Student: The target is PTS sugar transporter subunit IIA, from Lacrimispora sp., and its sequence is: MRIEEIFMKEGGFVKLKGNTKGEILEQMTQALYNGGCIQDKDAFMEALYVRELEGTTSVGEEIAIPHGISDTVKKTAFVYGYHEEGIFYDAGDDQKTKYFFGLAIPSDRSGQIELLSELARKIMQPEFKARLENVTSAEDFLKVL
The binder is a 63-residue minibinder, and its starting sequence is: MSKKEKRQVRLLLKRLILIVKLGVIQGGEPKEDVFAEARKMMKEFGVSKKTQKKMMKILREQV

This is the structural model for those sequences.
């Protein structure tokens, strides 16, 4: 599975606003809904919160990978959100999170391990993170992948 | 290990924890398949065998 093929090419970049986990997750869910990847925003928000309650999705370097498994997901997809100022994403955080990869996973879980593994390989590359700082559109993001 | 290498191992571990929890707990995939992917990534990033054993202990505790 190639991550450039599962990225939501139309509307998959979100310039994030707000300062709470809920606001971040709602904006990413709205983008997935607008792109037709999910049909029920409330169901997907619930899946995201169920996962977040299990433990952090922050992975260091100001990056978080919120994700949800839900019947409302038509196919595996992800969106990229950028928060210019950064937020303290988890309670008690002392470092801000600026780069958000929101993953939507169907209930048959098709491709979920491969998606997260490929994304993890990308973010381990220092040059990838450096290029992310110049992304201002979905088109820009696709060029970085 | 250098400070840079220790940081890289710590970051990889954080990311592997997400993979293992997704695959085993949420996905119901066989533990051996998910752990094999984790070991493959550790080798790809040049993690020593000694450190791989430590990381695998931590990953097994997550599930």
């Amino acid at each position: 599975m190639r991550i450039e093929e599962i990225f939501m090419k139309e509307g998959g970049f979100v310039k994030l606003k707000g300062n709470t986990k809920g606001e971040i997750l709602e904006q990413m869910t709205q983008a997935l809904y607008n792109g037709g990847c999910i049909q029920d925003k409330d169901a997907f928000m619930e899946a995201l919160y169920v996962r977040e309650l299990e433990g952090t999705t922050s992975v260091g370097e100001e990056i978080a990978i919120p994700h949800g498994i839900s019947d409302t997901v038509k196919k595996t997809a992800f969106v990229y959100g950028y928060h210019e100022e950064g937020i303290f994403y988890d309670a008690g955080d002392d470092q801000k999170t600026k780069y958000f990869f929101g993953l939507a996973i169907p209930s048959d879980r098709s491709g979920q391990i491969e998606l997260l593994s490929e994304l993890a390989r990308k973010i381990m590359q220092p040059e990838f993170k450096a290029r992310l700082e110049n992304v201002t559109s979905a088109e820009d993001f696709l060029k970085v992948l | 290990m250098s400070k840079k290498e220790k940081r890289q191992v710590r970051l990889l571990l954080k990311r592997l924890i997400l993979i293992v929890k997704l695959g085993v707990i949420q996905g119901g995939e066989p533990k051996e398949d998910v752990f094999a992917e984790a070991r493959k990534m550790m080798k790809e990033f040049g993690v020593s065998k000694k450190t791989q054993k430590k990381m695998m202990k931590i990953l097994r505790e997550q599930v």
Every structure and binding change we discuss is computed by a model that judges predicted interfaces, not measured. The first round makes three replacements, L18D/L22V/E29Q. In the binder's first helix, L18 packs against target T57, V59, I65 and H67, and L22 against target I69, I105, Q112 and L116. In the loop after it, E29 hydrogen-bonds to target Q112. Is the trio expected to be affinity-enhancing or affinity-reducing?

Tutor: Expected to be reducing, and by a large margin. The model no longer places the binder with confidence, so there are no new contacts to read. A likely factor is L18D, which puts a negative charge where a greasy side chain sat among largely apolar neighbors, but the three changes came together and none can be singled out. The starting design remains the parent sequence, meaning the best design so far.

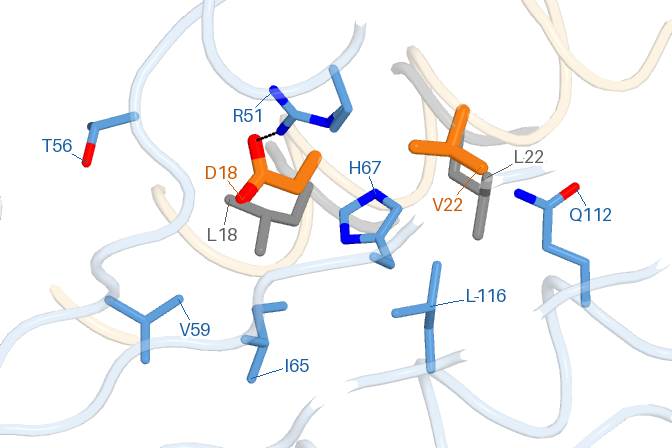
L18D and L22V in close-up, with the old side chains gray, the new ones orange and target residues R51, T56, V59, I65, H67, Q112 and L116 blue. In every panel, a dashed line is a polar contact in that particular model; the text goes by what most predictions agree on, which may be fewer bonds.

Student: Next is R15Y alone, also in helix 1. R15 forms a salt bridge with target E61, hydrogen-bonds to the backbone of target V59, and lies against V59, I123 and M124. Does the replacement make this binder stickier to the target?

Tutor: Yes, predicted to be stickier. Y15 gives up the salt bridge and the hydrogen bond, keeps V59, I123 and M124, and adds target I65 and A120. Those neighbors are nearly all apolar, so an uncharged side chain with a large ring probably suits them better than arginine does. R15Y is carried forward into the parent sequence.

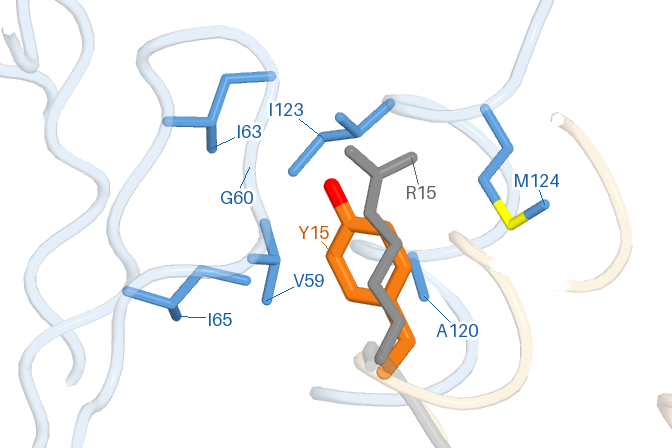
R15Y in close-up, with target residues V59, G60, I63, I65, A120, I123 and M124.

Student: The same position changes again in Y15L/P30I/M41I. Y15 now packs on target V59, I65, A120, I123 and M124. P30, in the loop, has no steady target contact. M41, in the binder's second helix, lies against target S117 and R121. Is this variant likely to gain or lose affinity?

Tutor: Likely to gain affinity, according to the model. L15 keeps V59, A120, I123 and M124 but drops I65. I41 holds the same two neighbors as M41, and I30 still touches nothing steadily. Leucine's apolar side chain plausibly suits that greasy patch, but the gain belongs to the trio, since no round separates its members. All three replacements join the parent sequence.

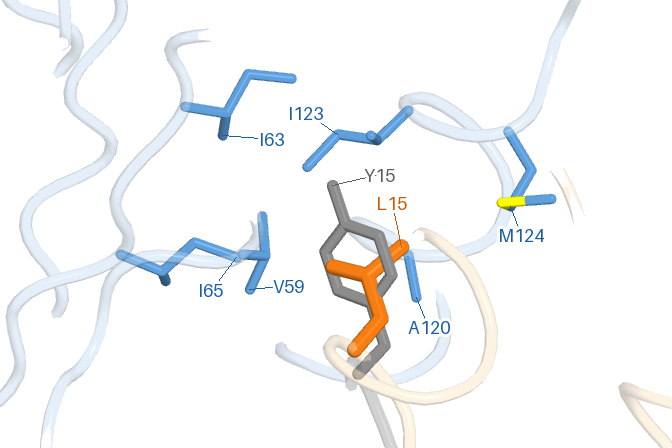
Y15L in close-up, with target residues V59, I63, I65, A120, I123 and M124.

Student: Now V9L/K14R/I25Y, all in helix 1. V9 has no steady target contact, K14 packs on target V59, and I25 makes a hydrogen bond from its own backbone to target R109. What is the impact on binding strength?

Tutor: Predicted binding strength is essentially unaffected. R14 rests on V59 just as K14 did, and L9 still meets nothing steadily. Y25 swaps the backbone hydrogen bond for packing on target I69. Lysine and arginine are both long and positively charged, which may be why position 14 hardly notices the change. The parent sequence stays as it was.

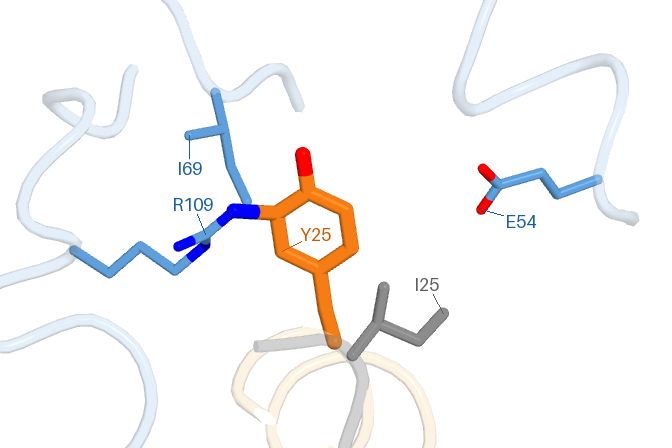
I25Y, from the V9L/K14R/I25Y variant, with target residues E54, I69 and R109.

Student: The next set is L12F/L22F/I25Q. L12 packs on target M124. L22 packs on target I105, Q112 and I113, and its backbone hydrogen-bonds to R109 and Q112. I25 has that backbone hydrogen bond to R109. Should we expect enhancement or reduction?

Tutor: Expected to be strongly reducing. On paper the new contacts look rich: F22 reaches target H67, I69, I105, Q112, I113 and L116, F12 still meets M124, and Q25 hydrogen-bonds to target E54. The contacts therefore don't explain the drop, and with three changes at once the cause stays open. The parent sequence doesn't change.

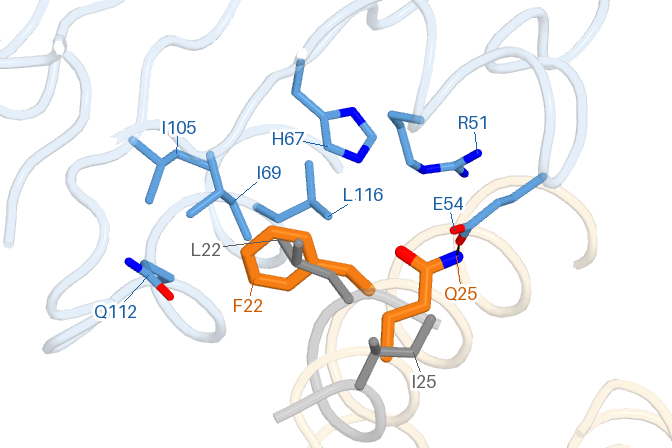
L22F and I25Q in close-up, with target residues R51, E54, H67, I69, I105, Q112 and L116.

Student: What about I25Y by itself? I25 offers only its backbone hydrogen bond to target R109. Is the binder predicted to become stickier?

Tutor: No, about equally sticky by the model's estimate. Y25 makes only light contact with target V50, I69 and R109, so the larger side chain seems to find little to hold in this setting. The parent sequence keeps I25.

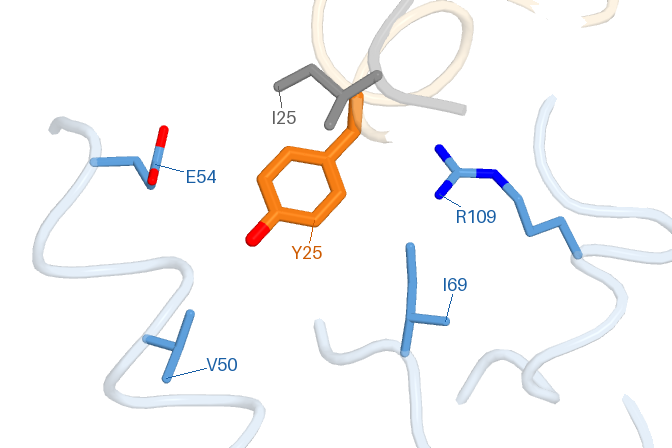
I25Y as a single replacement, with target residues V50, E54, I69 and R109.

Student: Then L12Y/L22Y/E44K. L12 sits on target M124. L22 packs on target I105, Q112 and I113, with its backbone hydrogen bonds to R109 and Q112. E44, in helix 2, forms a salt bridge with target R121. Is affinity likely to be gained or lost?

Tutor: Likely to be lost, with a large predicted drop. The model gives no trustworthy placement for this variant, so its contacts can't be read. E44K probably contributes, because it turns an attraction to R121 into a meeting of two positive charges, but the other two replacements could matter as much. The parent sequence is kept.

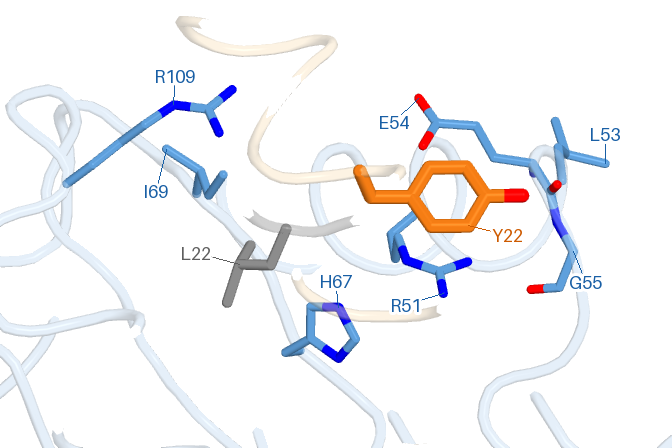
L22Y, with the variant laid onto the earlier design's pose, and target residues R51, L53, E54, G55, H67, I69 and R109.

Student: L18N comes alone. L18 packs on target V59 and I65. How does asparagine there affect binding strength?

Tutor: Predicted binding strength is unaffected. N18 hydrogen-bonds to target R51 and packs on I65 and H67, giving up V59. The new polar contact may offset the lost greasy one. So a neutral polar side chain appears tolerable here, though it brings no gain, and L18 stays in the parent sequence.

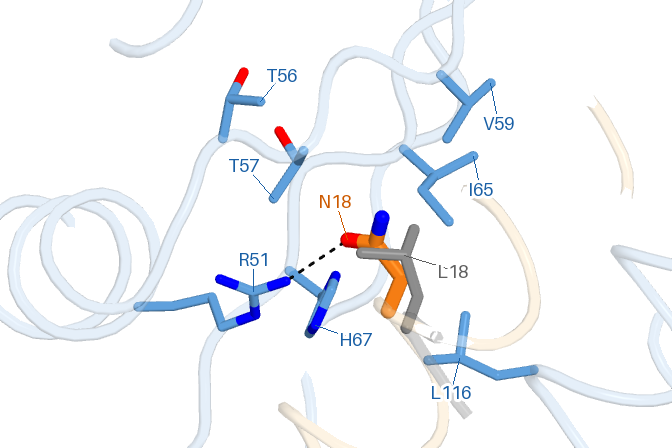
L18N in close-up, with target residues R51, T56, T57, V59, I65, H67 and L116.

Student: Q8V/E37Q/I41W touches both helices. Q8 packs on target M124. E37 has a salt bridge with target R121 and also packs on and hydrogen-bonds to S117. I41 packs on S117 and R121. Enhancing or reducing?

Tutor: Expected to be reducing, a plain loss rather than a collapse. V8 only grazes M124, and Q37 has no steady target contact left. W41 does add target A120 to S117 and R121. Replacing E37 removes a negative charge that paired with R121, which is a plausible cost, but this round can't apportion the loss. The parent sequence stands.

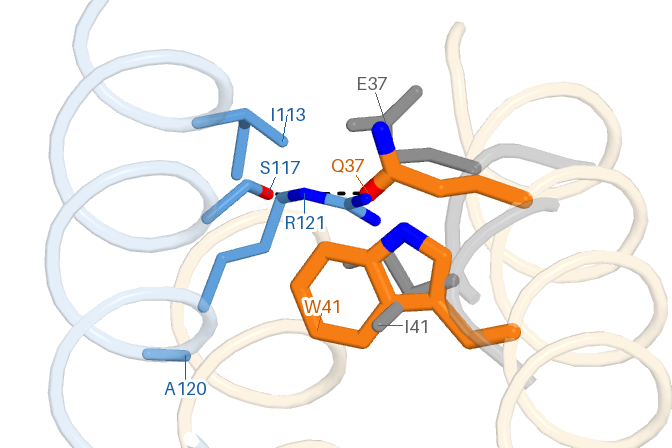
E37Q and I41W in close-up, with target residues I113, S117, A120 and R121.

Student: K14R is now tried on its own. K14 packs on target V59. Does arginine make the binder any stickier in the predictions?

Tutor: No, about equally sticky. R14 packs on the same V59, and the charge is unchanged, so there is little reason to expect a difference. K14 remains in the parent sequence.

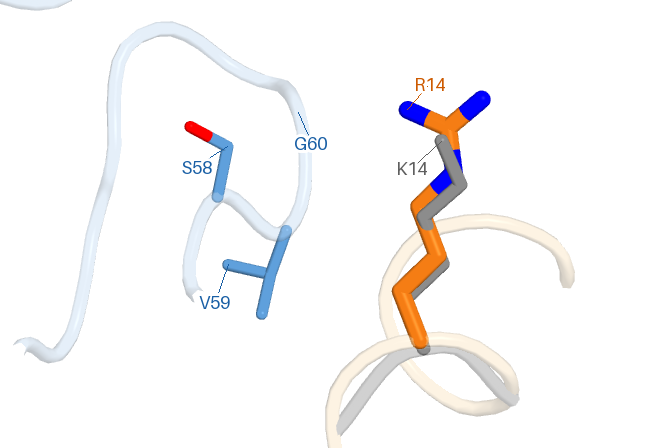
K14R in close-up, with target residues S58, V59 and G60.

Student: L15I/L22D/Q26M is another helix 1 trio. L15 packs on target V59, A120, I123 and M124. L22 packs on target I105, Q112 and I113 and has its two backbone hydrogen bonds. Q26 packs on target R109. Is affinity likely to rise or fall?

Tutor: Likely to fall, and the predicted loss is large. D22 forms a salt bridge with target R51 and hydrogen bonds with H67 and Q112, but its packing on I105 and I113 is gone. I15 loses M124, while M26 keeps R109 and adds I113. A short, charged side chain probably serves poorly beside those isoleucines, though the other two changes share the round. Nothing is carried forward.

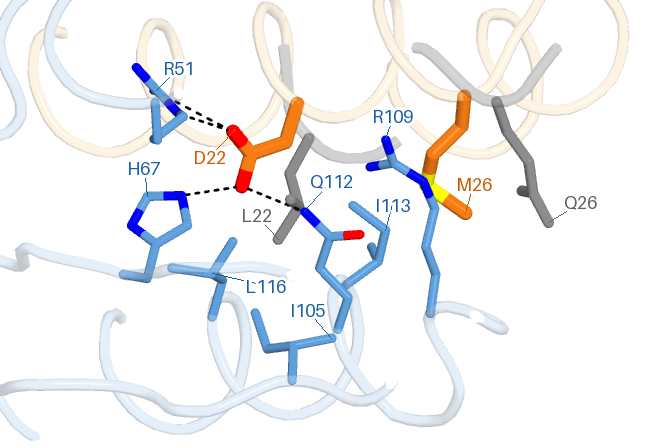
L22D and Q26M in close-up, with target residues R51, H67, I105, R109, Q112, I113 and L116.

Student: G23A is a small change in helix 1. G23 has only slight contact with target Q112 and I113. What does adding a methyl group do to binding strength?

Tutor: By prediction, nothing appreciable. A23 packs on I113, while two hydrogen bonds elsewhere disappear: L22's backbone to target R109, and E37 to target S117. The small greasy gain may simply balance those losses. The parent sequence keeps G23.

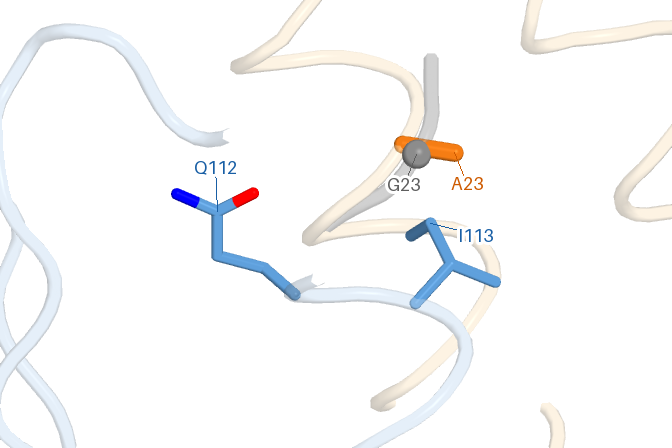
G23A in close-up, with target residues Q112 and I113.

Student: Q26H is next, still in helix 1. Q26 packs on target R109. Is histidine expected to enhance or reduce affinity?

Tutor: Expected to be neither. H26 has no steady contact with the target, yet the predicted binding holds, which suggests that the R109 contact was contributing little. Q26 stays.

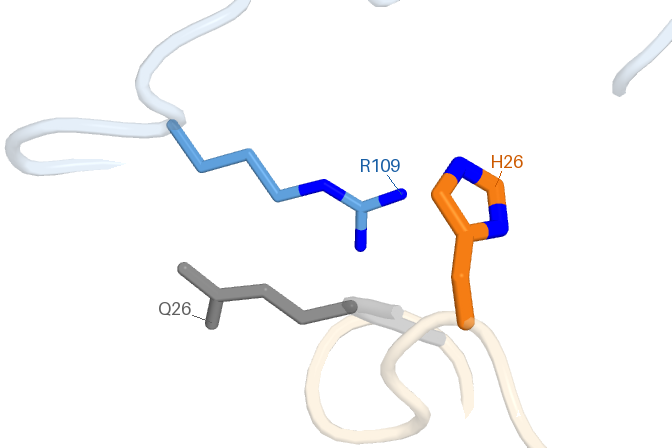
Q26H, with the old binder laid onto the new pose, and target residue R109.

Student: And Q26V, which replaces the same contact with R109 by a smaller, greasy side chain? Is that stickier?

Tutor: No, about as sticky as before in the model's view. V26 just brushes R109. Polar or apolar, the side chain here seems to matter little in this parent sequence, which again goes unchanged.

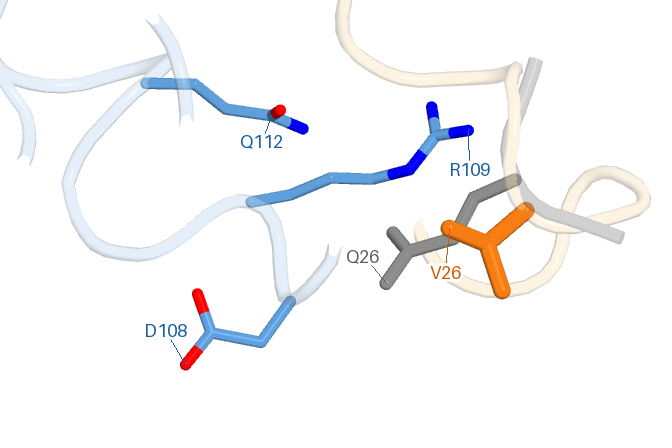
Q26V in close-up, with target residues D108, R109 and Q112.

Student: L11E/L18K/V34E introduces three charges. In helix 1, L11 packs on target V59, E61, I123 and M124, and L18 on target V59 and I65. V34, in helix 2, lightly touches target I113. Will affinity be gained or lost?

Tutor: Likely lost, again with a large predicted drop. There is no reliable pose, so no new contacts can be described. Charged side chains in place of greasy ones probably fit these mostly apolar neighbors badly, and E11 would also sit near the target's own negative E61. Which replacement costs most is unknown. The parent sequence is retained.

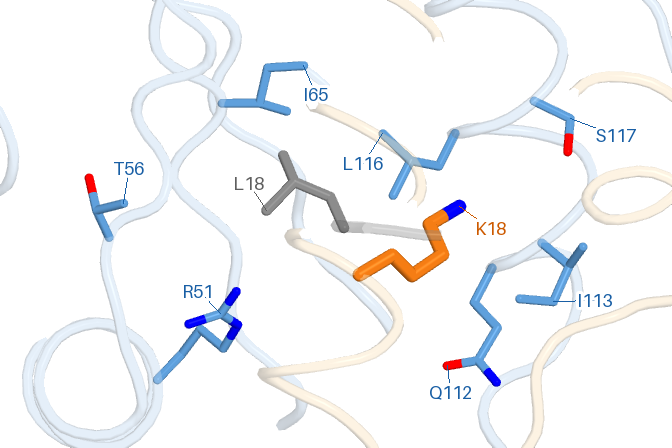
L18K, with the variant laid onto the earlier design's pose, and target residues R51, T56, I65, Q112, I113, L116 and S117.

Student: L11N/Q26Y/I41M returns to position 11 with a neutral residue. L11 packs on target V59, E61, I123 and M124, Q26 on target R109, and I41 on target S117 and R121. What happens to binding strength?

Tutor: Predicted binding strength decreases, plainly but not drastically. N11 keeps only a hydrogen bond to E61. Y26 packs on target R51 and E54 and hydrogen-bonds to E54, and M41 keeps both of I41's neighbors. Losing L11's greasy contacts is the likeliest cost, though the round doesn't isolate it. The parent sequence remains.

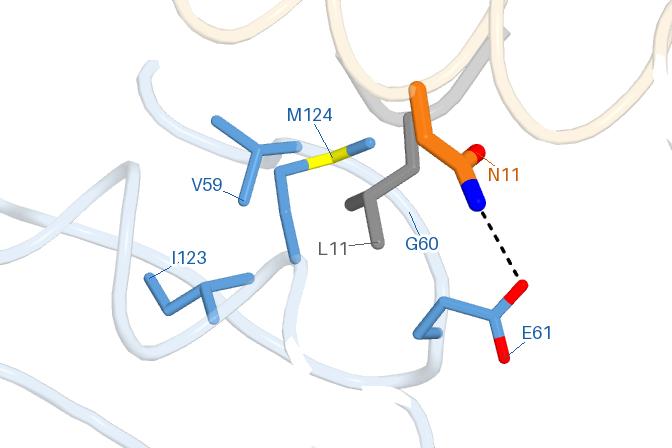
L11N in close-up, with target residues V59, G60, E61, I123 and M124.

Student: Now L22Y/I25Y/K31M. L22 packs on target I105, Q112 and I113, with backbone hydrogen bonds to R109 and Q112. I25 has its backbone hydrogen bond to R109. K31, at the start of helix 2, has no steady target contact. Enhancing or reducing?

Tutor: Expected to be enhancing. Y22 packs on target H67, I69, I105, I113 and L116 and hydrogen-bonds to the backbone of S110. Y25 packs on V50, R51, H67, G68 and I69 and hydrogen-bonds to the backbones of A47 and I69. M31 still touches nothing steadily. Two aromatic side chains that cover greasy surface and also hydrogen-bond are a plausible source of the gain. I25Y alone made no difference earlier, so the benefit must involve L22Y, K31M or the combination. All three enter the parent sequence.

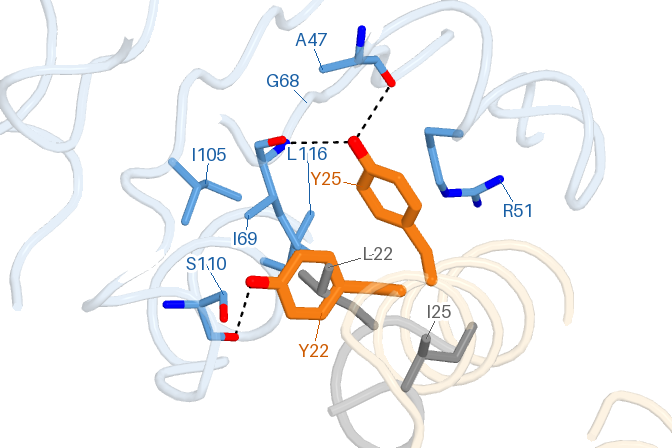
L22Y and I25Y in close-up, with target residues A47, R51, G68, I69, I105, S110 and L116.

Student: Y22F then removes just the hydroxyl from Y22, which packs on target H67, I69, I105, I113 and L116 and hydrogen-bonds to the backbone of S110. Does the binder become stickier?

Tutor: No, about equally sticky in the prediction. F22 keeps all five packing partners and loses the hydrogen bond to S110. The ring's greasy contacts therefore seem to matter more than the hydroxyl. Y22 stays in the parent sequence.

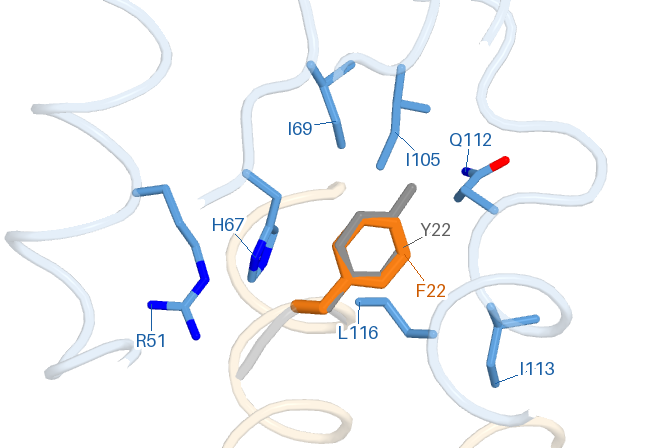
Y22F in close-up, with target residues R51, H67, I69, I105, Q112, I113 and L116.

Student: So which design is the overall best, and how does it compare with the start?

Tutor: It is the parent sequence left by L22Y/I25Y/K31M, which also carries R15L, P30I and M41I relative to the start. It is predicted to bind far more strongly than the starting design, though whether it binds in reality is unknown.
The final sequence is: MSKKEKRQVRLLLKLLILIVKYGVYQGGEIMEDVFAEARKIMKEFGVSKKTQKKMMKILREQV

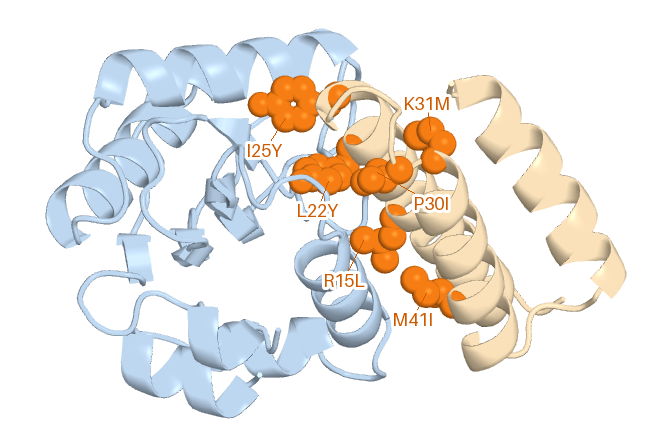
The whole final complex, with the target pale blue, the binder pale orange and the side chains that differ from the start shown as orange spheres.

Student: What does this target want from a binder, then?

Tutor: The predictions favor a greasy face on helix 1, bordered by a few well-placed charges. Position 15 faces target V59, A120, I123 and M124. Tyrosine alone improved on arginine there, and leucine came in with a further gain. Position 11 meets E61, I123 and M124 and is best left as leucine, since both rounds that made it polar or charged lost affinity, though always in company.

Position 22 lies among H67, I69, I105, I113 and L116. An aromatic ring looks best in the final setting, with or without a hydroxyl, but aromatics there also appeared in two losing trios. Both of those trios also put an aromatic at position 12, so keeping L12 against M124 is the cautious choice. Tyrosine at 25 makes many contacts beside Y22, yet did nothing alone.

Position 18 accepts asparagine, while aspartate and lysine appeared only in rounds with large losses, so a charge there is a risk. On helix 2, E37 and E44 face the target's positive R121. Keeping both negative is sensible, though neither was tested alone. Positions 14, 23 and 26 tolerated their single replacements and are poor places to look for large gains. Above all, avoid putting charges into the greasy center, and don't judge a design by its number of contacts: one trio gained plenty and was still predicted to bind far worse.